# A nanobody against a bacterial ferritin family protein

A glutamate sits on a helix of the target, with a loop and a short strand on one side of it and more helical surface on the other. The target is a ferritin family protein from a Bacillota bacterium, possibly a single domain of it, and the binder is a nanobody of 122 residues. Every structure here is computed, and every effect on binding is a judgment from a modelled interface, with nothing measured.

Target sequence: MGNILKFALQMELDGKNFYHKLALHVKDSSHKKALLSLANDEEKHYHQIKAMLETDLNKDLDTEQLVGLQNVFQEQVFVVDYEQLSIIEIYQLALRFEELSVLFYRELAANSMDKAVKTVFIQLSEEEEMHRLQIWQLIQLLNRPEEWYPYLDL

Starting nanobody: QVQLQESGGGLVQAGGSLRLSCAASGNISSINSMGWYRQAPGKERELVAGITNSGATIYADSVKGRFTISRDNAKNTVYLQMNSLKPEDTAVYYCAVSELYVPLGVGDVNYWGQGTQVTVSS

Numbering runs sequentially along each chain, without any antibody scheme. The glutamate is the target's E89, and the nanobody's CDR2 and CDR3 loops both touch it. CDR2 also runs along the target's strand, F78 to V80, while CDR3 lies against the helix from I88 to R96. Each design is made from the current lead, the best so far, and compared with it.

## CDR2, from the loop to the glutamate

The nanobody's A56 packs against Q84 and L85 in the target's loop. If A56→Y were adopted, would it be worth keeping for predicted binding? No, predicted binding declines steeply. The model cannot place this nanobody with confidence, so there are no new contacts to read. Alanine offers only a methyl group, and the likely problem is that the loop leaves too little room for a ring.

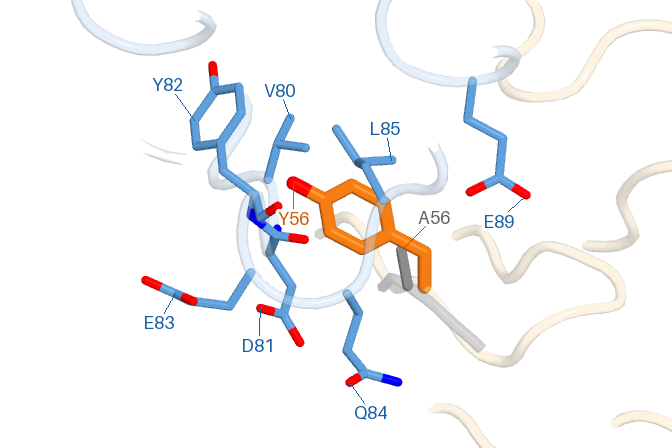
A56→Y laid onto the earlier pose near target D81, Q84 and L85, with the old side chain gray, the new one orange and target residues blue. Each close-up shows one of several predicted models, with close polar atoms joined by dashes; the description keeps to bonds found in a majority of the models.

Also in CDR2, T52 packs against the target's E89 and hydrogen bonds to it. Does predicted binding rise after T52→R? No, it falls a long way, and no reliable pose emerges. Arginine looks like a natural partner for glutamate, but opposite charges pair well only when geometry allows. Perhaps it cannot present its charge usefully from here, though the contacts cannot settle that.

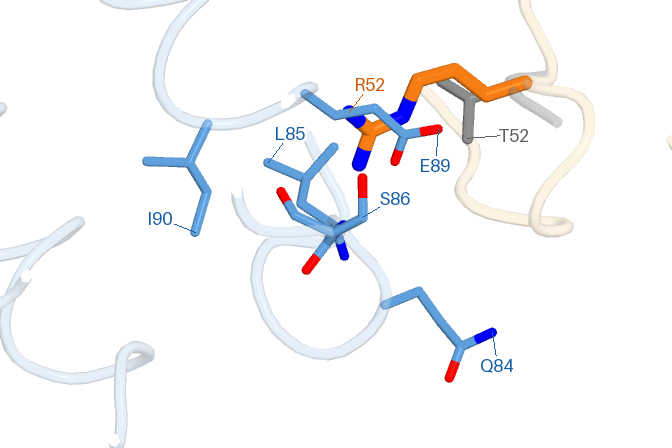
T52→R laid onto the earlier pose beside target L85, S86 and E89.

The nanobody's T57 makes a hydrogen bond with the target's D81, backbone to backbone. How does T57→Y fare against the current lead? It is predicted to fare worse, and its placement is uncertain. Tyrosine has the same backbone groups, so the old contact does not explain the loss. Threonine's branched side chain may help hold this stretch extended. The starting design remains the lead.

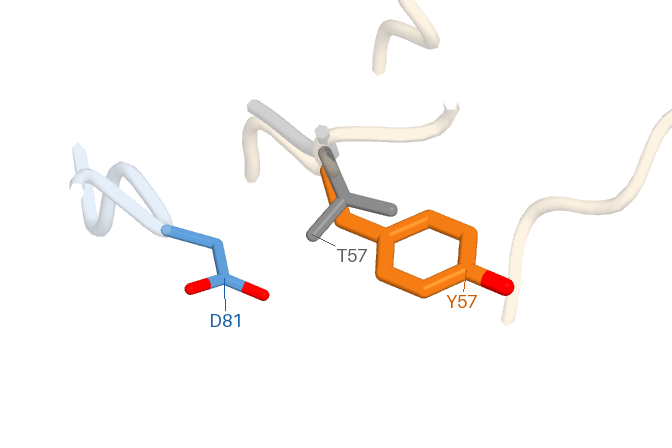
T57→Y shown with target D81.

## CDR3 beside Q92

In CDR3, L100 only grazes the target's Q92. Up, down or flat: where does L100→D send predicted binding? Up. The aspartate packs against Q92, and two nanobody neighbors gain packing contacts, V102 with Q92 and L104 with the target's R96. A short acidic side chain plausibly suits this polar, positively charged stretch better than leucine does. This design becomes the current lead.

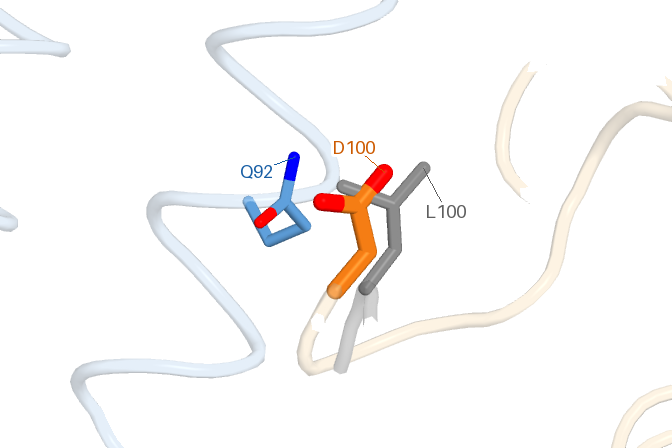
L100→D shown with target Q92.

Now the nanobody's D100 rests against the target's Q92. Would D100→P be worth keeping? No, computed binding drops sharply, and the model finds no convincing pose. Proline removes the charge, gives up the backbone NH and restricts the loop's shape, any of which could unsettle CDR3. Aspartate stays.

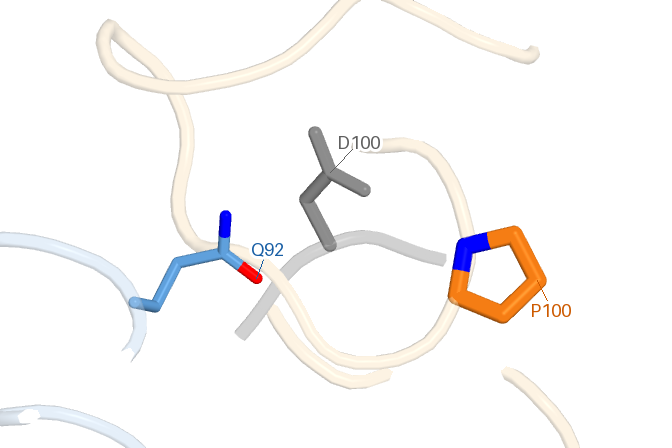
D100→P laid onto the earlier pose beside target Q92.

## The surface from Q84 to L93

Return to the nanobody's A56, still against the target's Q84 and L85. Does predicted binding rise with A56→L? No, it falls heavily, with no trustworthy placement. Leucine might seem a good hydrophobic match for L85, yet it does as poorly as tyrosine. Two different large side chains with the same result suggest a tight space.

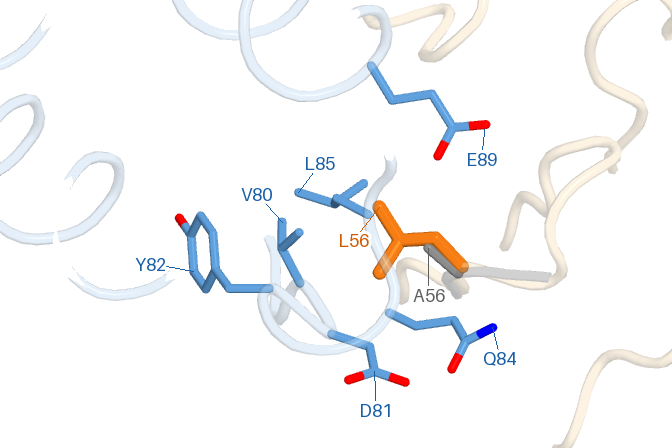
A56→L laid onto the earlier pose near target V80, Q84 and L85.

In CDR3, V102 packs against the target's E89, Q92 and L93. How does V102→Y compare with the current lead? Its predicted binding is far worse, and the complex is no longer modelled with confidence. Valine is compact and already meets successive turns of the helix. A long aromatic side chain probably cannot fit without pushing the loop away.

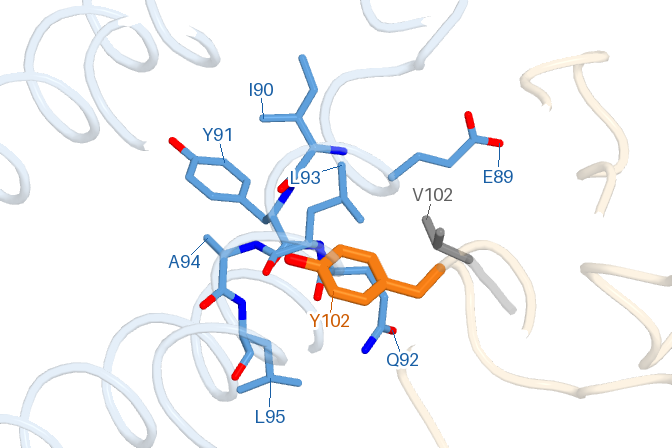
V102→Y laid onto the earlier pose against target E89, Q92 and L93.

The nanobody's T52 still packs against and hydrogen bonds to the target's E89. Is predicted binding up, down or flat with T52→H? Down, by a wide margin, and no dependable pose is found. Histidine can donate a hydrogen bond, but that ability is apparently not enough here. The contacts leave the cause open, and the lead keeps its threonine.

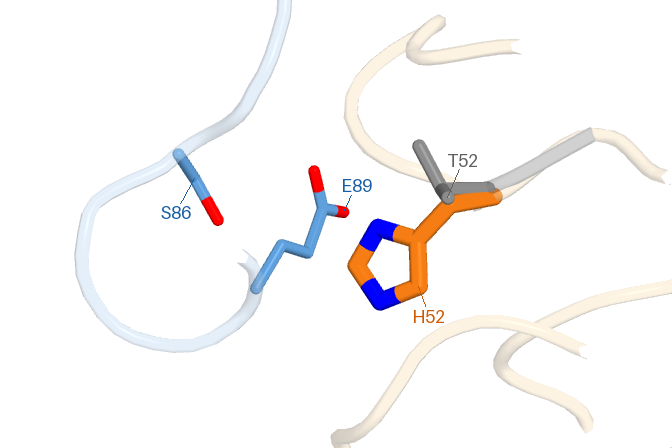
T52→H laid onto the earlier pose beside target S86 and E89.

## The strand and the middle of CDR3

At the end of CDR2, Y59 forms a backbone hydrogen bond with the backbone of the target's V79. Would adopting Y59→I be worthwhile? Yes, predicted binding improves. Isoleucine keeps that bond, and the neighboring framework residue A60 now packs against the target's F78. Side chains that branch close to the backbone favor extended conformations, so isoleucine may help this segment lie along the strand. The current lead now carries both D100 and I59.

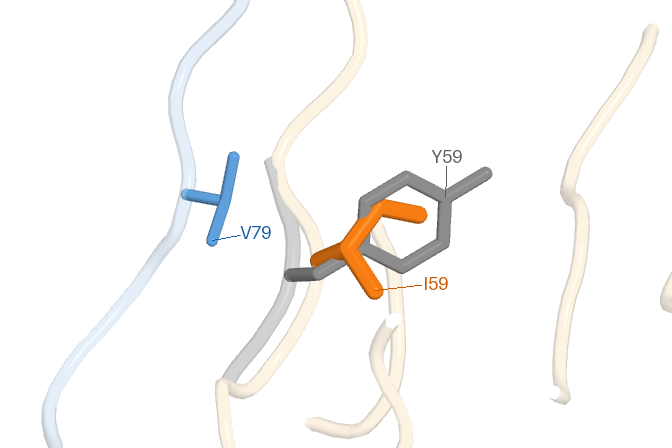
Y59→I shown with target V79.

The nanobody's P103, in CDR3, has no lasting contact with the target. Does predicted binding rise after P103→E? No, it falls steeply, and the model loses confidence in the pose. With no direct contact to lose, the cause is hard to pin down. A negative charge may be unwelcome in a part of the loop whose neighbors pack against the target's E89 and F78.

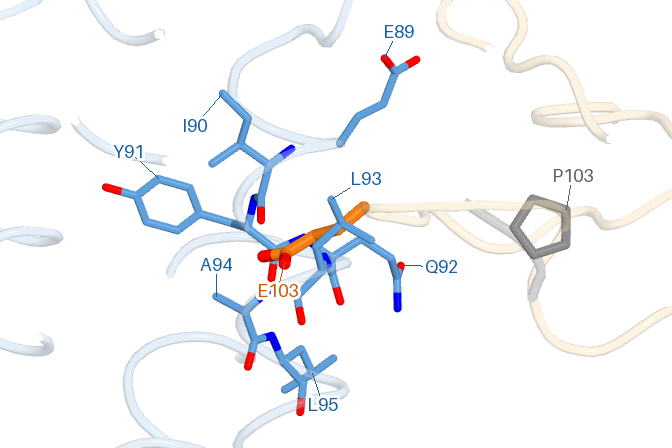
P103→E laid onto the earlier pose near target E89, Q92 and L93.

## CDR2 between Q84 and E89

The side chain of the nanobody's S54 hydrogen bonds to the target's E89 and to the backbone of Q84, and its own backbone bonds to both residues too. How does S54→A fare against the current lead? Far worse in the prediction, with no settled pose. Alanine is essentially serine without the hydroxyl, so crowding is an unlikely explanation. The lost side-chain hydrogen bonds are the probable cause.

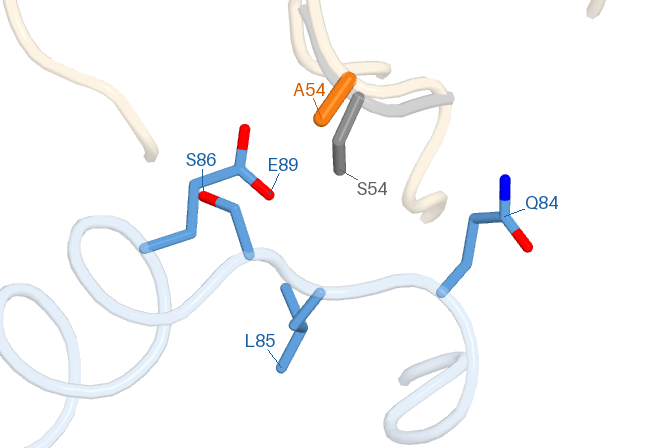
S54→A laid onto the earlier pose near target Q84, S86 and E89.

Stay with the nanobody's S54 and its bridge between the target's Q84 and E89. Does S54→L take predicted binding up, down or nowhere? Down, and again a long way, without a credible placement. Leucine also lacks the hydroxyl, and its added hydrophobic surface appears to be no replacement in this polar spot. The lead keeps serine.

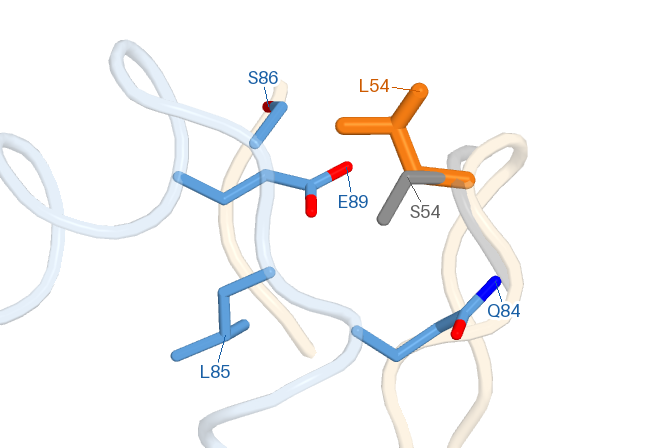
S54→L laid onto the earlier pose near target Q84, L85 and E89.

## The helical face

Consider again the nanobody's P103, which makes no consistent target contact. Is P103→L worth keeping? Yes, computed binding improves. Leucine makes no consistent contact either, but the nanobody's D108 gains packing against the target's R96, while its D61 stops packing against V77. The contacts do not fully explain the gain. Given the glutamate result, one reading is that the loop benefits from more backbone freedom as long as this side chain stays nonpolar. L103 joins the current lead.

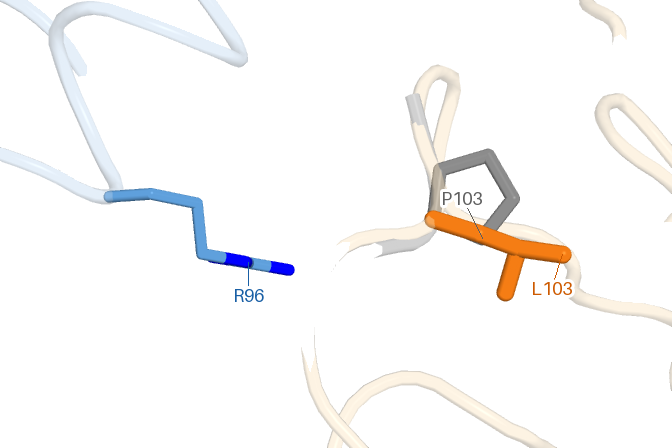
P103→L shown with target R96.

In this lead, the nanobody's T52 retains its packing and hydrogen bond with the target's E89. Does predicted binding rise after T52→Y? No, it stays about level. Tyrosine loses the hydrogen bond but packs against both L85 and E89 of the target. Elsewhere, the nanobody's N53 gains a backbone hydrogen bond to E89, V102 gains one to Q92, and Y101 packs against N143.

These gains may offset the lost bond. Size alone therefore seems a poor explanation for the arginine and histidine results, although those were tried in earlier leads. Threonine is retained.

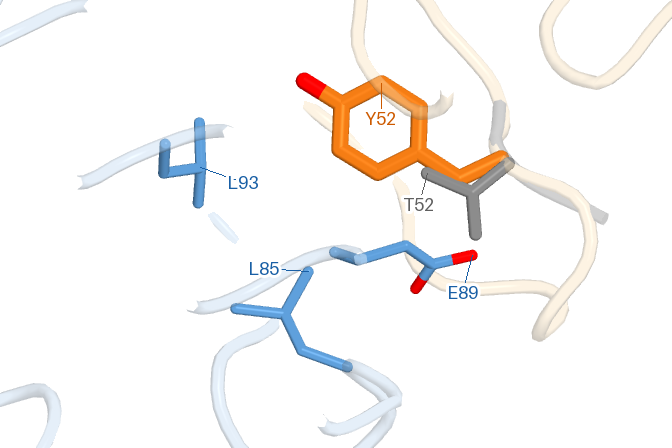
T52→Y shown with target L85, E89 and L93.

In CDR3, Y101 packs against the target's I88, E89 and Q92, hydrogen bonds to N143, and bonds to Q92 through its backbone. How does Y101→H fare against the current lead? About equally, by prediction. Histidine reproduces all of those contacts, which suggests that either polar ring can do the job. The lead keeps tyrosine.

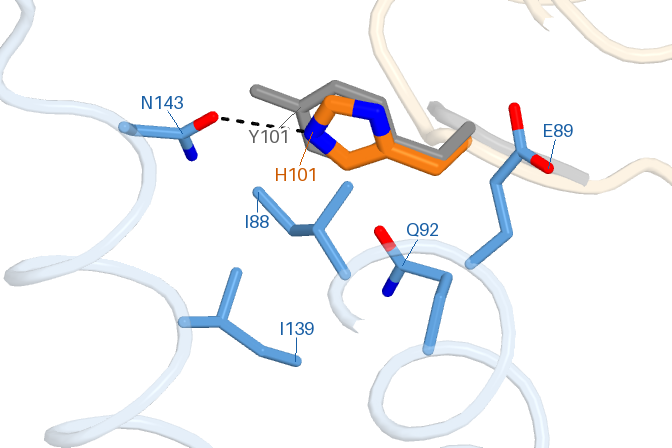
Y101→H shown with target I88, E89, Q92, I139 and N143.

## What this target wants

The best design overall carries Y59→I, L100→D and P103→L. Its predicted binding is far better than the starting nanobody's, and its interface is modelled with confidence. In this model, the nanobody's D100 joins D108 in forming salt bridges with the target's R96.

Final nanobody: QVQLQESGGGLVQAGGSLRLSCAASGNISSINSMGWYRQAPGKERELVAGITNSGATIIADSVKGRFTISRDNAKNTVYLQMNSLKPEDTAVYYCAVSEDYVLLGVGDVNYWGQGTQVTVSS

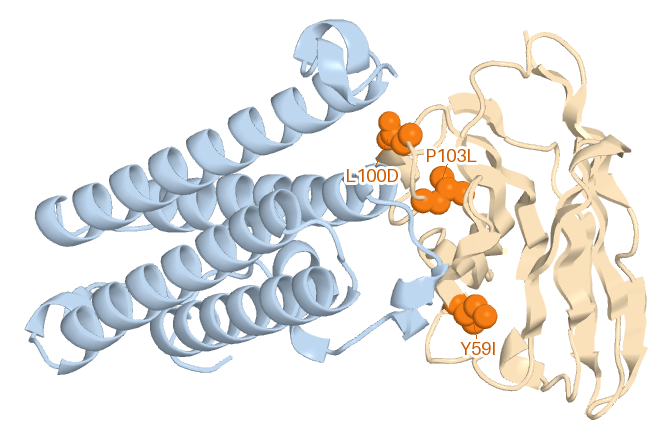
The whole final complex, with the target pale blue, the nanobody pale orange and the side chains that differ from the start as orange spheres.

Along the target's strand and its flanking residues, the predictions favor backbone pairing, from the nanobody's T57, I59 and D61 to D81, V79 and V77. Branched side chains suit positions 57 and 59 better than tyrosine does. The target's F78 is covered by the nonpolar nanobody residues L47, I58, A60 and L104.

Around the target's Q84 and E89, the predictions favor a small hydroxyl at nanobody position 54 and a small side chain at 56. Position 52 accepts threonine or tyrosine. Along the helix, they favor aspartate at 100 near the target's R96, a polar ring at 101 reaching N143, compact valine at 102 and leucine at 103.

They argue against bulk at 56 or 102, loss of the hydroxyl at 54, arginine or histidine at 52, proline at 100 and glutamate at 103.